# Fitting a nanobody to a C-type lysozyme inhibitor domain

How does a binder grip a surface that is part grease and part bare backbone? That is the problem posed by this site on a C-type lysozyme inhibitor domain-containing protein from Alphaproteobacteria. Valine and leucine side chains lie on its strands, while its loops offer proline, isoleucine and a glycine-rich stretch with exposed peptide groups.

The target sequence: MFTRGLVFLSLALSTPALAATELADQATGAVYVLSDAVDGKVLLTSKADGGTDAYVLSQDTCYATHPIYGVGAWQAVDGGWRVMVQGTQILSFKGPAPLQNPACVPQ

The starting binder, a 117-residue nanobody: QVQLQESGGGLVQAGGSLRLSCKASGITDSINITTWYRQAPGKERELVALITRTGGTYTVDSVKGRFTISRDNVQNTVYLEMNNLKPEDTAVYYCNAFIFKTFADYWGQGTQVTVSS

Backbone model:
């Protein structure tokens, strides 16, 4: 009987499940937005301030590249993942990293 | 193909003002960040200011309060308004557009700014 509900498929064009993923930095509560992955890269941008705190995360290099800070690293850690710049943890998030590479871990 | 055209450079006396323009054409994907850089002779290129797709702005401390970055979305143009210019601001100024979707940077040709004492 539900196979005839094709009319609400046009309503499915507005599905809320297409919303971008939001994450909160564990230290500050600042909210960041993750893009979909494109060619093994993800864009992480701050939601506040117009997105000036932005990182391009790269799966193959473990890089987290920032337009101001330069090249840092993303790393999987127990229970979450983090962004490091010049040996300093800048951001920390719960849950799985948005990219998967077993080498992208703390040394 | 994205092309950037800088304009508005020139010779100005210290304390003067200039407004640089970076006009983008051939845009097929959203520009995520537009950045002004400058390079003085014998020095490395340095970031001056940036504006994001959602309107966030950043300006380096050495020009903060003197330089303002802005955007006109109708004309696809990013501006750098430079006030109270100093001789140390003398450089070639370049704009850069970063497009995340294609992981590509595009550069303008540069415009010379010369600030005389």
């Amino acid at each position: 009987m539900f196979t005839r509900g094709l009319v609400f498929l046009s309503l499915a064009l507005s599905t809320p499940a297409l919303a971008a993923t939001e994450l909160a930095d564990q230290a500050t509560g600042a909210v960041y937005v993750l893009s979909d992955a494109v060619d093994g890269k993800v864009l992480l941008t701050s939601k506040a301030d117009g997105g000036t705190d932005a990182y391009v995360l790269s799966q193959d290099t473990c890089y987290a590249t920032h337009p101001i800070y330069g090249v840092g690293a993303w790393q999987a850690v127990d229970g979450g993942w983090r962004v490091m710049v010049q040996g300093t943890q800048i951001l920390s998030f719960k849950g799985p990293a948005p990219l998967q590479n077993p080498a992208c871990v703390p040394q | 193909q994205v092309q950037l055209q800088e304009s508005g450079g020139g010779l100005v006396q210290a304390g003067g003002s200039l407004r640089l323009s970076c006009k983008a054409s051939g845009i097929t994907d959203s520009i995520n960040i537009t950045t002004w850089y400058r390079q003085a002779p014998g020095k490395e290129r340095e970031l001056v200011a940036l504006i994001t797709r959602t309107g966030g702005t950043y300006t380096v401390d050495s020009v903060k309060g003197r330089f303002t970055i802005s955007r006109d979305n109708v004309q696809n143009t990013v501006y750098l308004e430079m006030n109270n210019l100093k001789p140390e601001d003398t450089a070639v100024y370049y704009c850069n557009a970063f497009i995340f979707k294609t992981f590509a940077d595009y550069w303008g040709q540069g415009t010379q700014v010369t600030v005389s004492s």

Residues are numbered sequentially along each chain, with no antibody numbering scheme. All structures and binding outcomes here are computed predictions, and none is an experimental measurement. Each mutant is built on the best design so far, the incumbent, and compared with it. Mutations are always in the binder.

## 1. Leu50Ile

Leu50, in the binder's CDR2, rests against the target's Pro67 and Ile68. Does Leu50Ile favour or disfavour binding?

It is predicted to disfavour binding strongly, and no reliable complex emerges. Isoleucine is as large and as greasy as leucine but branches closer to the backbone, so shape probably matters here as well as hydrophobicity.

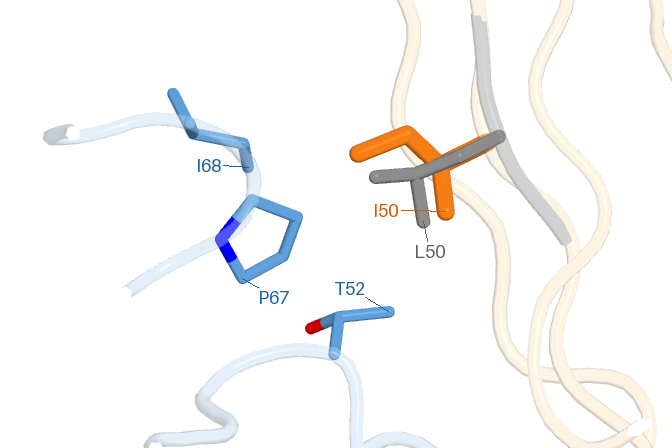
Leu50Ile overlaid on the earlier pose by target Pro67 and Ile68, with the old side chain gray, the new one orange and target residues blue. These views use one predicted model apiece and draw its polar contacts as dashes; the description keeps to bonds found in a majority of the models.

## 2. Phe100Leu

Phe100, in CDR3, nestles among the target's Val38, Lys41, Val42, Leu43 and Val56. How does Phe100Leu fare against the incumbent?

It fares far worse in the prediction, with its placement left uncertain. Leucine keeps the nonpolar character, but likely cannot cover this patch as a broad, flat ring does.

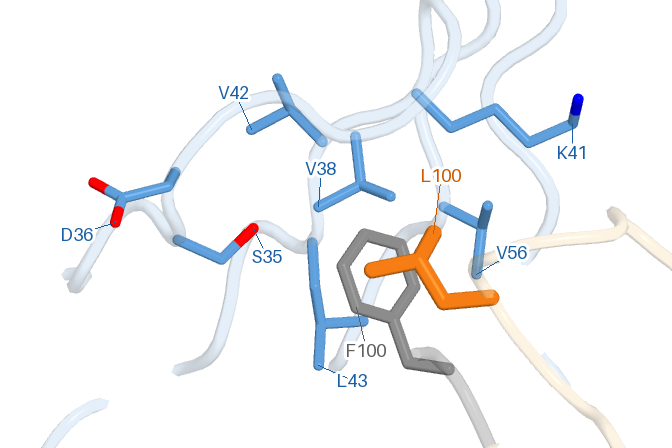
Phe100Leu with target Val38, Lys41, Val42, Leu43 and Val56.

## 3. Thr52Tyr

The binder's Thr52, in CDR2, hydrogen-bonds to the backbone of target Gly50 and lies against target Gly51 and Thr52. Does Thr52Tyr make a better binder?

No, it is predicted to make a much worse one, with no convincing docked arrangement. Tyrosine also has a hydroxyl, but carries it at the end of a bulky ring, probably too far out to serve a loop this close.

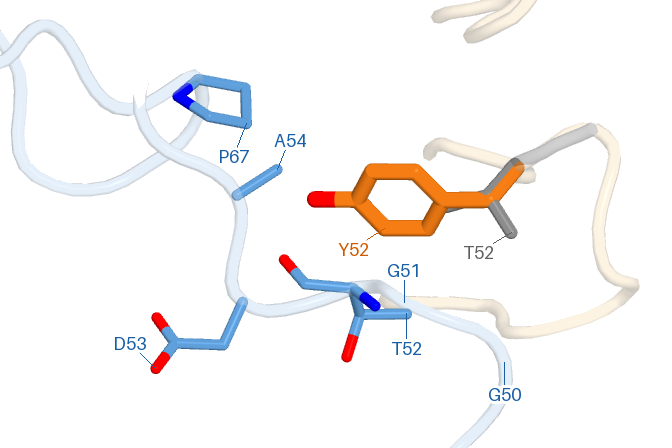
Thr52Tyr overlaid on the earlier pose, near target Gly50, Gly51 and Thr52.

## 4. Phe103Gln

Phe103, in CDR3, leans on the target's Lys41 and Val56. What does Phe103Gln do to the bound state?

The modelled bound state is greatly destabilised and has no well-defined geometry. A ring can lie against both a valine and the hydrocarbon stem of a lysine, and a flexible polar amide is presumably a poor substitute.

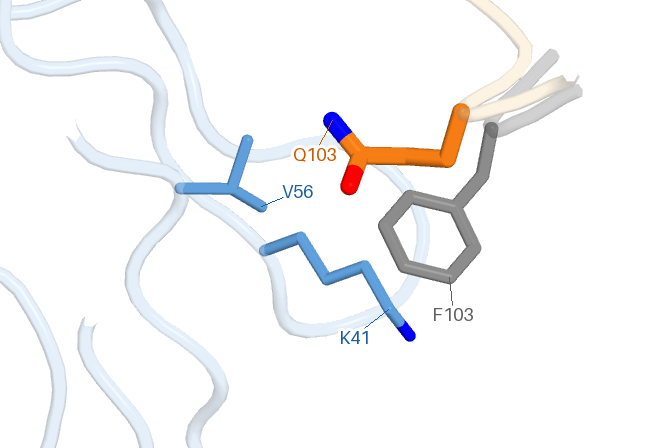
Phe103Gln overlaid on the earlier pose, beside target Lys41 and Val56.

## 5. Gly56Asn

Gly56, in CDR2, makes a backbone-to-backbone hydrogen bond with the target's Gly50. Is Gly56Asn a gain, a loss or neutral for binding?

It is a large predicted loss, and the nanobody cannot be placed with confidence. Where two backbones approach this closely, there may be no room for a side chain.

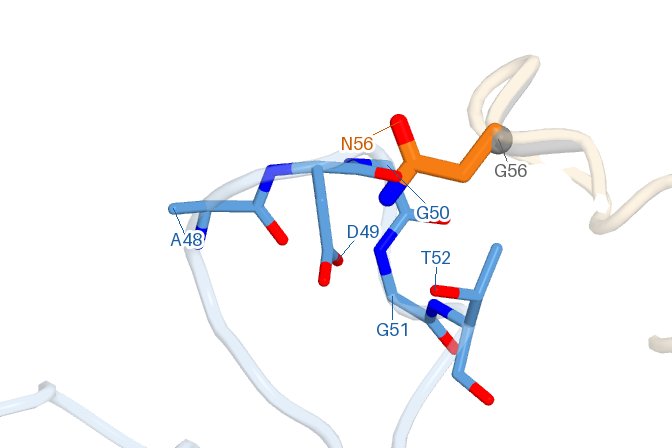
Gly56Asn overlaid on the earlier pose, along the target loop from Ala48 to Thr52.

## 6. Gly56Thr

Gly56Thr puts a compact, branched residue at the same point of backbone contact with target Gly50. Does that favour binding?

The prediction strongly disfavours it, again without a trustworthy complex. Besides adding bulk, threonine restricts the backbone angles that glycine allows, which could distort the CDR2 turn.

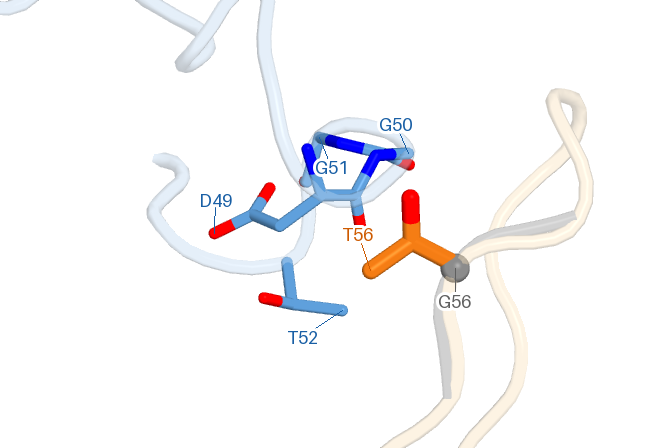
Gly56Thr overlaid on the earlier pose, near target Asp49, Gly50, Gly51 and Thr52.

## 7. Ile33Val

Ile33, in CDR1, touches the target's Pro67. How does Ile33Val, which removes a single carbon, compare with the incumbent?

It is predicted to fare far worse, and no clear binding mode is found. The shorter side chain may fall short of the proline ring, although that contact alone hardly explains so large an effect.

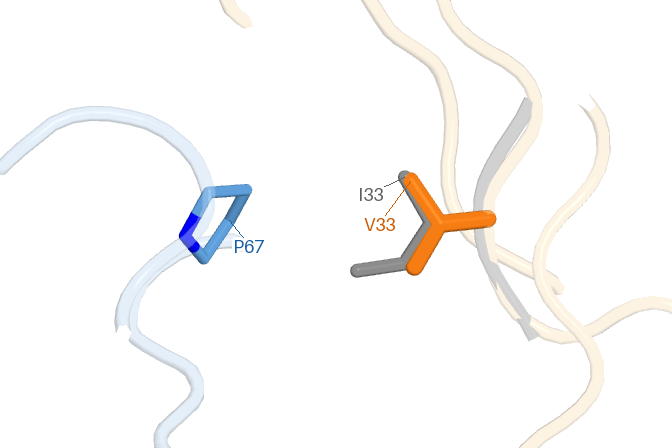
Ile33Val overlaid on the earlier pose, next to target Pro67.

## 8. Phe100Met

Phe100Met offers a flexible, sulfur-containing chain in place of the ring lying among target Val38, Lys41, Val42, Leu43 and Val56. Is this a better binder?

No, it is expected to be much worse, and its docking is unreliable. Taken with the leucine mutant, this suggests that the patch needs the ring's shape as well as its greasiness.

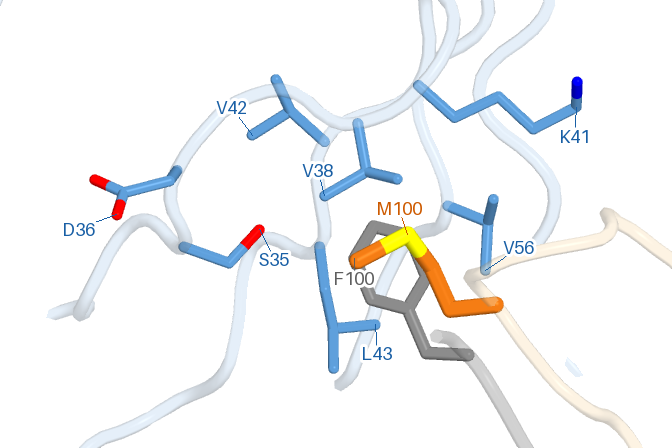
Phe100Met with target Val38, Lys41, Val42, Leu43 and Val56.

## 9. Thr52His

Thr52His returns to the binder threonine that bonds to target Gly50 and sits against target Gly51 and Thr52. How is the bound state affected?

It is severely destabilised in the model, leaving no credible pose. Histidine can form hydrogen bonds, but like tyrosine it probably crowds a space suited to a small side chain.

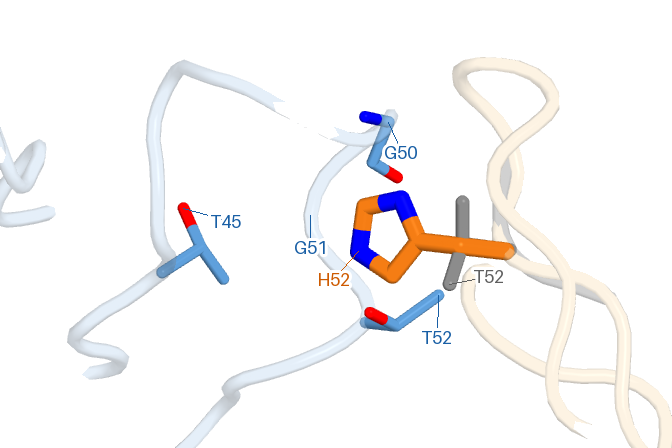
Thr52His overlaid on the earlier pose, near target Thr45, Gly50, Gly51 and Thr52.

## 10. Ile33Met

Ile33Met gives a longer, unbranched side chain to the CDR1 position that meets target Pro67. Is it a gain, a loss or neutral?

It is a predicted gain, and this mutant becomes the incumbent. Met33 still packs against Pro67, with no new partner to account for the improvement. Since shortening to valine does badly, extra reach and flexibility may let methionine settle more snugly on the ring.

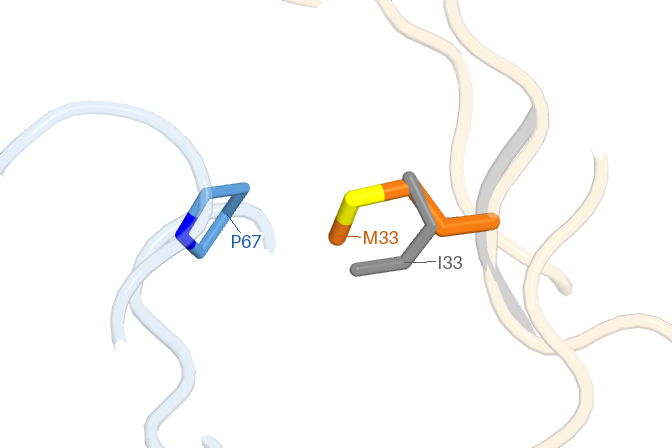
Ile33Met beside target Pro67.

## 11. Tyr58Leu

Tyr58, in CDR2, lies against the target's Ile68. With Met33 now in place, does Tyr58Leu favour or disfavour binding?

It heavily disfavours binding in the prediction, and the complex becomes uncertain. Leucine is a natural chemical partner for isoleucine, but it may lack the length and flat face needed to meet it from here.

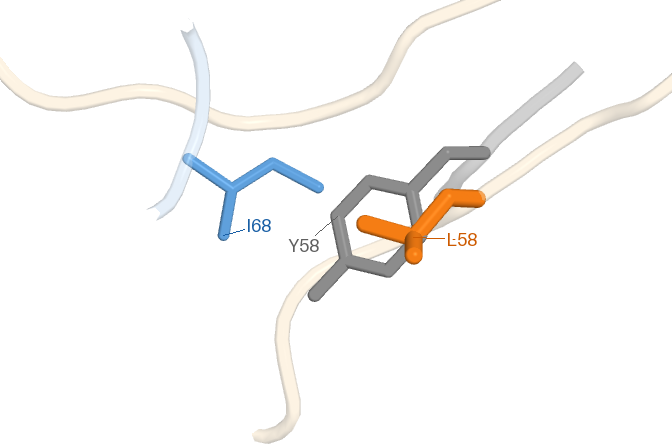
Tyr58Leu beside target Ile68.

## 12. Tyr58Gln

Tyr58Gln replaces the same ring on target Ile68 with a flexible polar side chain. How does this mutant fare?

Its predicted binding is far worse than the incumbent's, with no dependable pose. Neither a nonpolar nor a polar replacement stands in for tyrosine, which points to the aromatic ring as the likely common need.

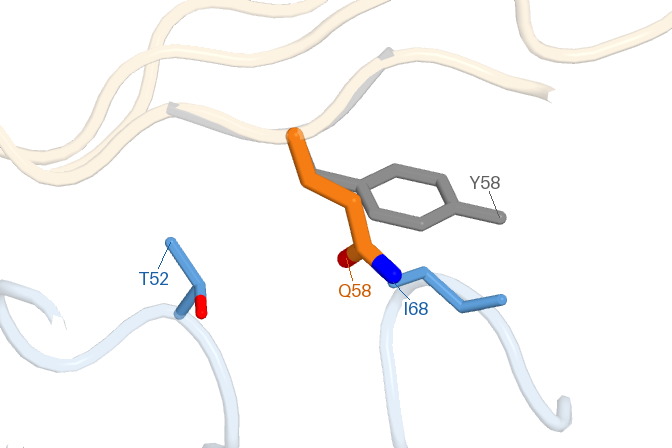
Tyr58Gln overlaid on the earlier pose, near target Thr52 and Ile68.

## 13. Lys101Gly

Lys101, in CDR3, only grazes the target's Val38. Does Lys101Gly improve the binder?

No, it is predicted to make a worse one. Gly101 keeps the same faint contact, so the interface offers no direct explanation. Glycine may loosen the loop that presents the binder's Phe100 and Phe103, or the lost charge may matter.

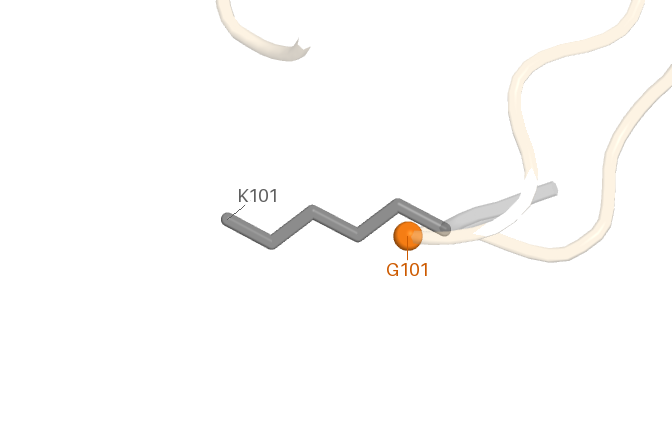
Lys101Gly, with no target residue close enough to be drawn.

## 14. Phe100Lys

Phe100Lys introduces a long, charged side chain where the ring meets target Val38, Lys41, Val42, Leu43 and Val56. What happens to the bound state?

It is predicted to be sharply destabilised, and the binder finds no convincing seat. Beyond losing the ring, the mutation would put a positive charge on a mostly nonpolar patch beside target Lys41, which is likely an added cost.

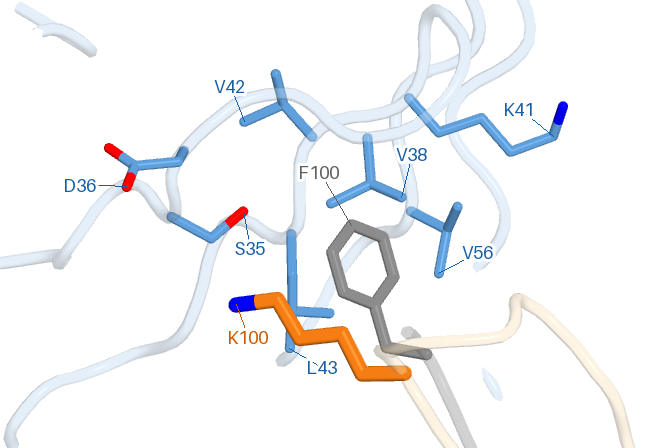
Phe100Lys overlaid on the earlier pose, among target Val38, Lys41, Val42, Leu43 and Val56.

## 15. Thr54Arg

Thr54, in CDR2, hydrogen-bonds to the backbone of target Gly50. Does Thr54Arg count as a gain, a loss or neutral?

It counts as a predicted gain, and the new incumbent carries Arg54 along with Met33. Arginine gives up the bond to Gly50, bonds instead to the backbone of target Ser46 and Lys47, and packs against Lys47 and Gly50. Its long stem and guanidinium tip, a good donor to backbone carbonyls, probably engage parts of the target that threonine cannot reach.

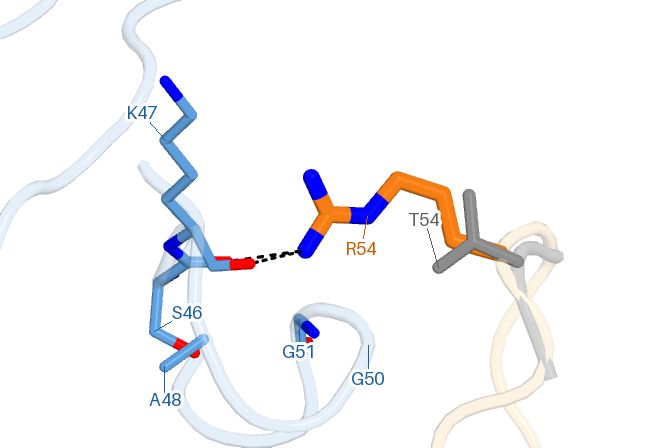
Thr54Arg with target Ser46, Lys47, Ala48, Gly50 and Gly51.

## 16. Phe100Tyr

Phe100Tyr adds a hydroxyl to the ring that sits among target Val38, Lys41, Val42, Leu43 and Val56. Is binding favoured?

It is strongly disfavoured in the model, which yields no secure placement. An aromatic ring alone is evidently not enough. The hydroxyl may clash, or be buried without a hydrogen-bond partner.

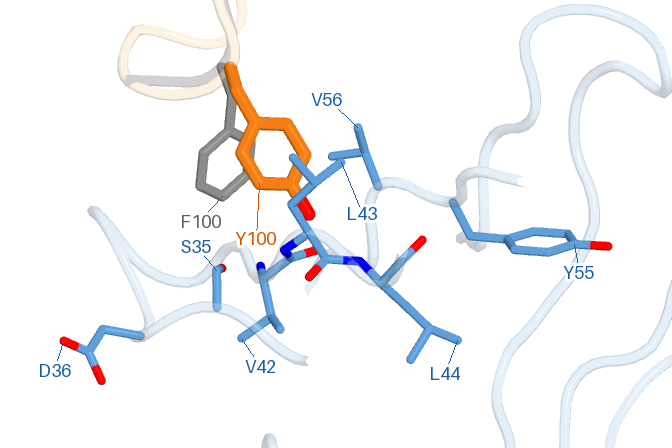
Phe100Tyr overlaid on the earlier pose, near target Ser35, Asp36, Val42, Leu43 and Val56.

## 17. Phe98Tyr

Phe98, in CDR3, rests on the target's Val56. How does Phe98Tyr fare against the incumbent?

It is predicted to fare far worse, with the docking left in doubt. A hydroxyl that is shielded from water needs another partner, and a valine side chain offers none, so this position probably prefers a wholly nonpolar ring.

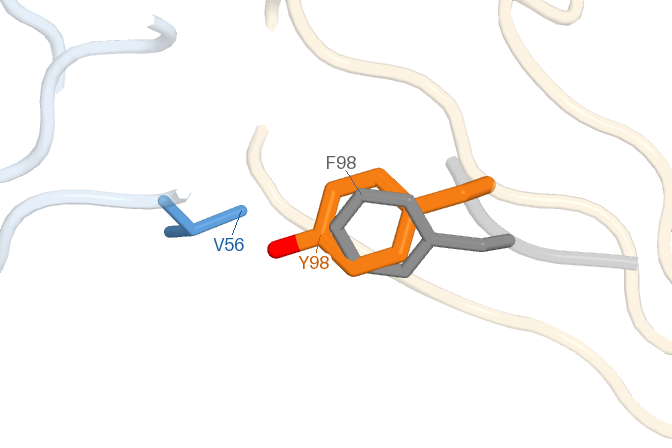
Phe98Tyr beside target Val56.

## 18. Thr57Asp

Thr57, in CDR2, just brushes the target's Asp49 and Thr52. Does Thr57Asp make a better binder?

No, the prediction is for a worse one. Asp57 brushes the same residues, but other contacts shift. The binder's Thr52 picks up packing on target Gly51, and Arg54 gains a hydrogen bond to target Thr45 while losing its packing on Lys47. The binder's Leu50 also slips off target Ile68. Repulsion from target Asp49 may be nudging CDR2 out of position.

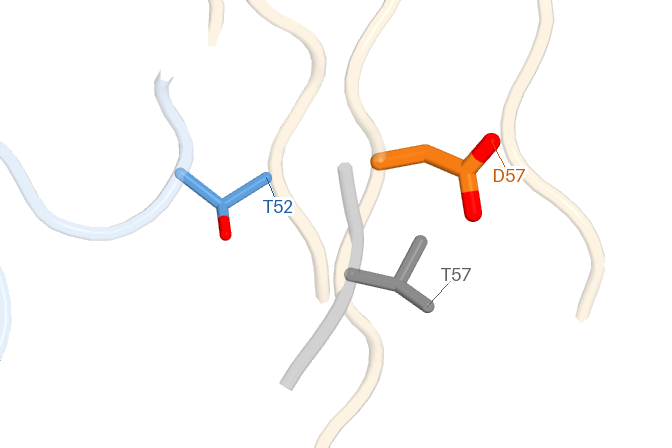
Thr57Asp beside target Thr52.

## 19. Gly56Ser

In the present incumbent, Gly56 makes only glancing contact with target Asp49, Gly50 and Thr52. What is the impact of Gly56Ser on the bound state?

The computed bound state is greatly destabilised, and no reliable pose remains. Such light contacts do not explain this. With asparagine and threonine also faring badly, the turn probably depends on glycine's backbone freedom or its lack of a side chain.

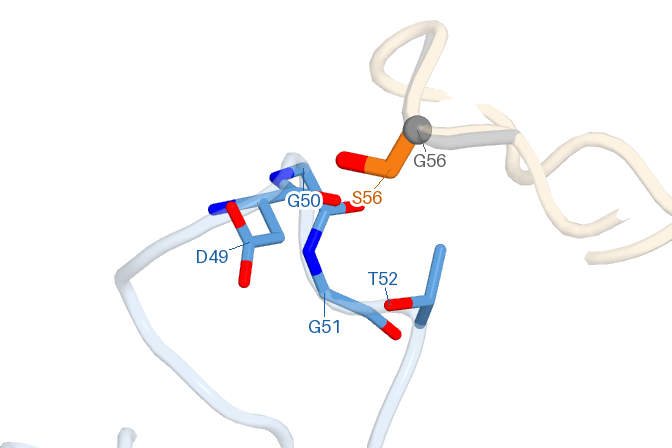
Gly56Ser overlaid on the earlier pose, near target Asp49, Gly50, Gly51 and Thr52.

## What this target wants

The best design overall carries Ile33Met and Thr54Arg. It is predicted to bind far better than the starting nanobody, and its interface is modelled with confidence.

The final sequence: QVQLQESGGGLVQAGGSLRLSCKASGITDSINMTTWYRQAPGKERELVALITRRGGTYTVDSVKGRFTISRDNVQNTVYLEMNNLKPEDTAVYYCNAFIFKTFADYWGQGTQVTVSS

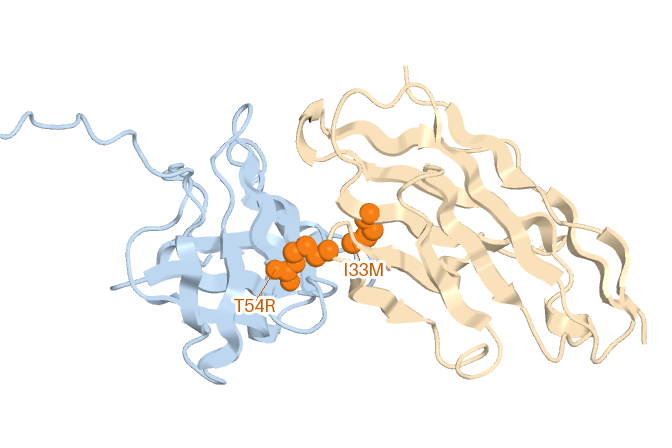
The whole final complex, with the target pale blue, the binder pale orange, and the side chains changed by Ile33Met and Thr54Arg as orange spheres.

On the target's nonpolar patch, the predictions favor phenylalanines at binder positions 98, 100 and 103. Phe100 spreads across target Val38, Lys41, Val42, Leu43 and Val56, while Phe98 meets Val56, and Phe103 meets Val38, Lys41 and Val56. Around target Pro67 and Ile68, they favor a long, flexible methionine at binder position 33, leucine at 50 and an aromatic tyrosine at 58.

Along the target stretch from Ser46 to Thr52, the predictions favor hydrogen bonds to backbone, supplied by a small threonine at binder position 52 and a far-reaching arginine at 54, with glycine kept at 56.

They argue against removing the interface rings, adding hydroxyls to the binder's Phe98 or Phe100, shortening its residue 33, moving the branch at 50, or adding bulk at 52 or 56. Even at the fringe, an acid at binder position 57 or a glycine at 101 is predicted to weaken binding.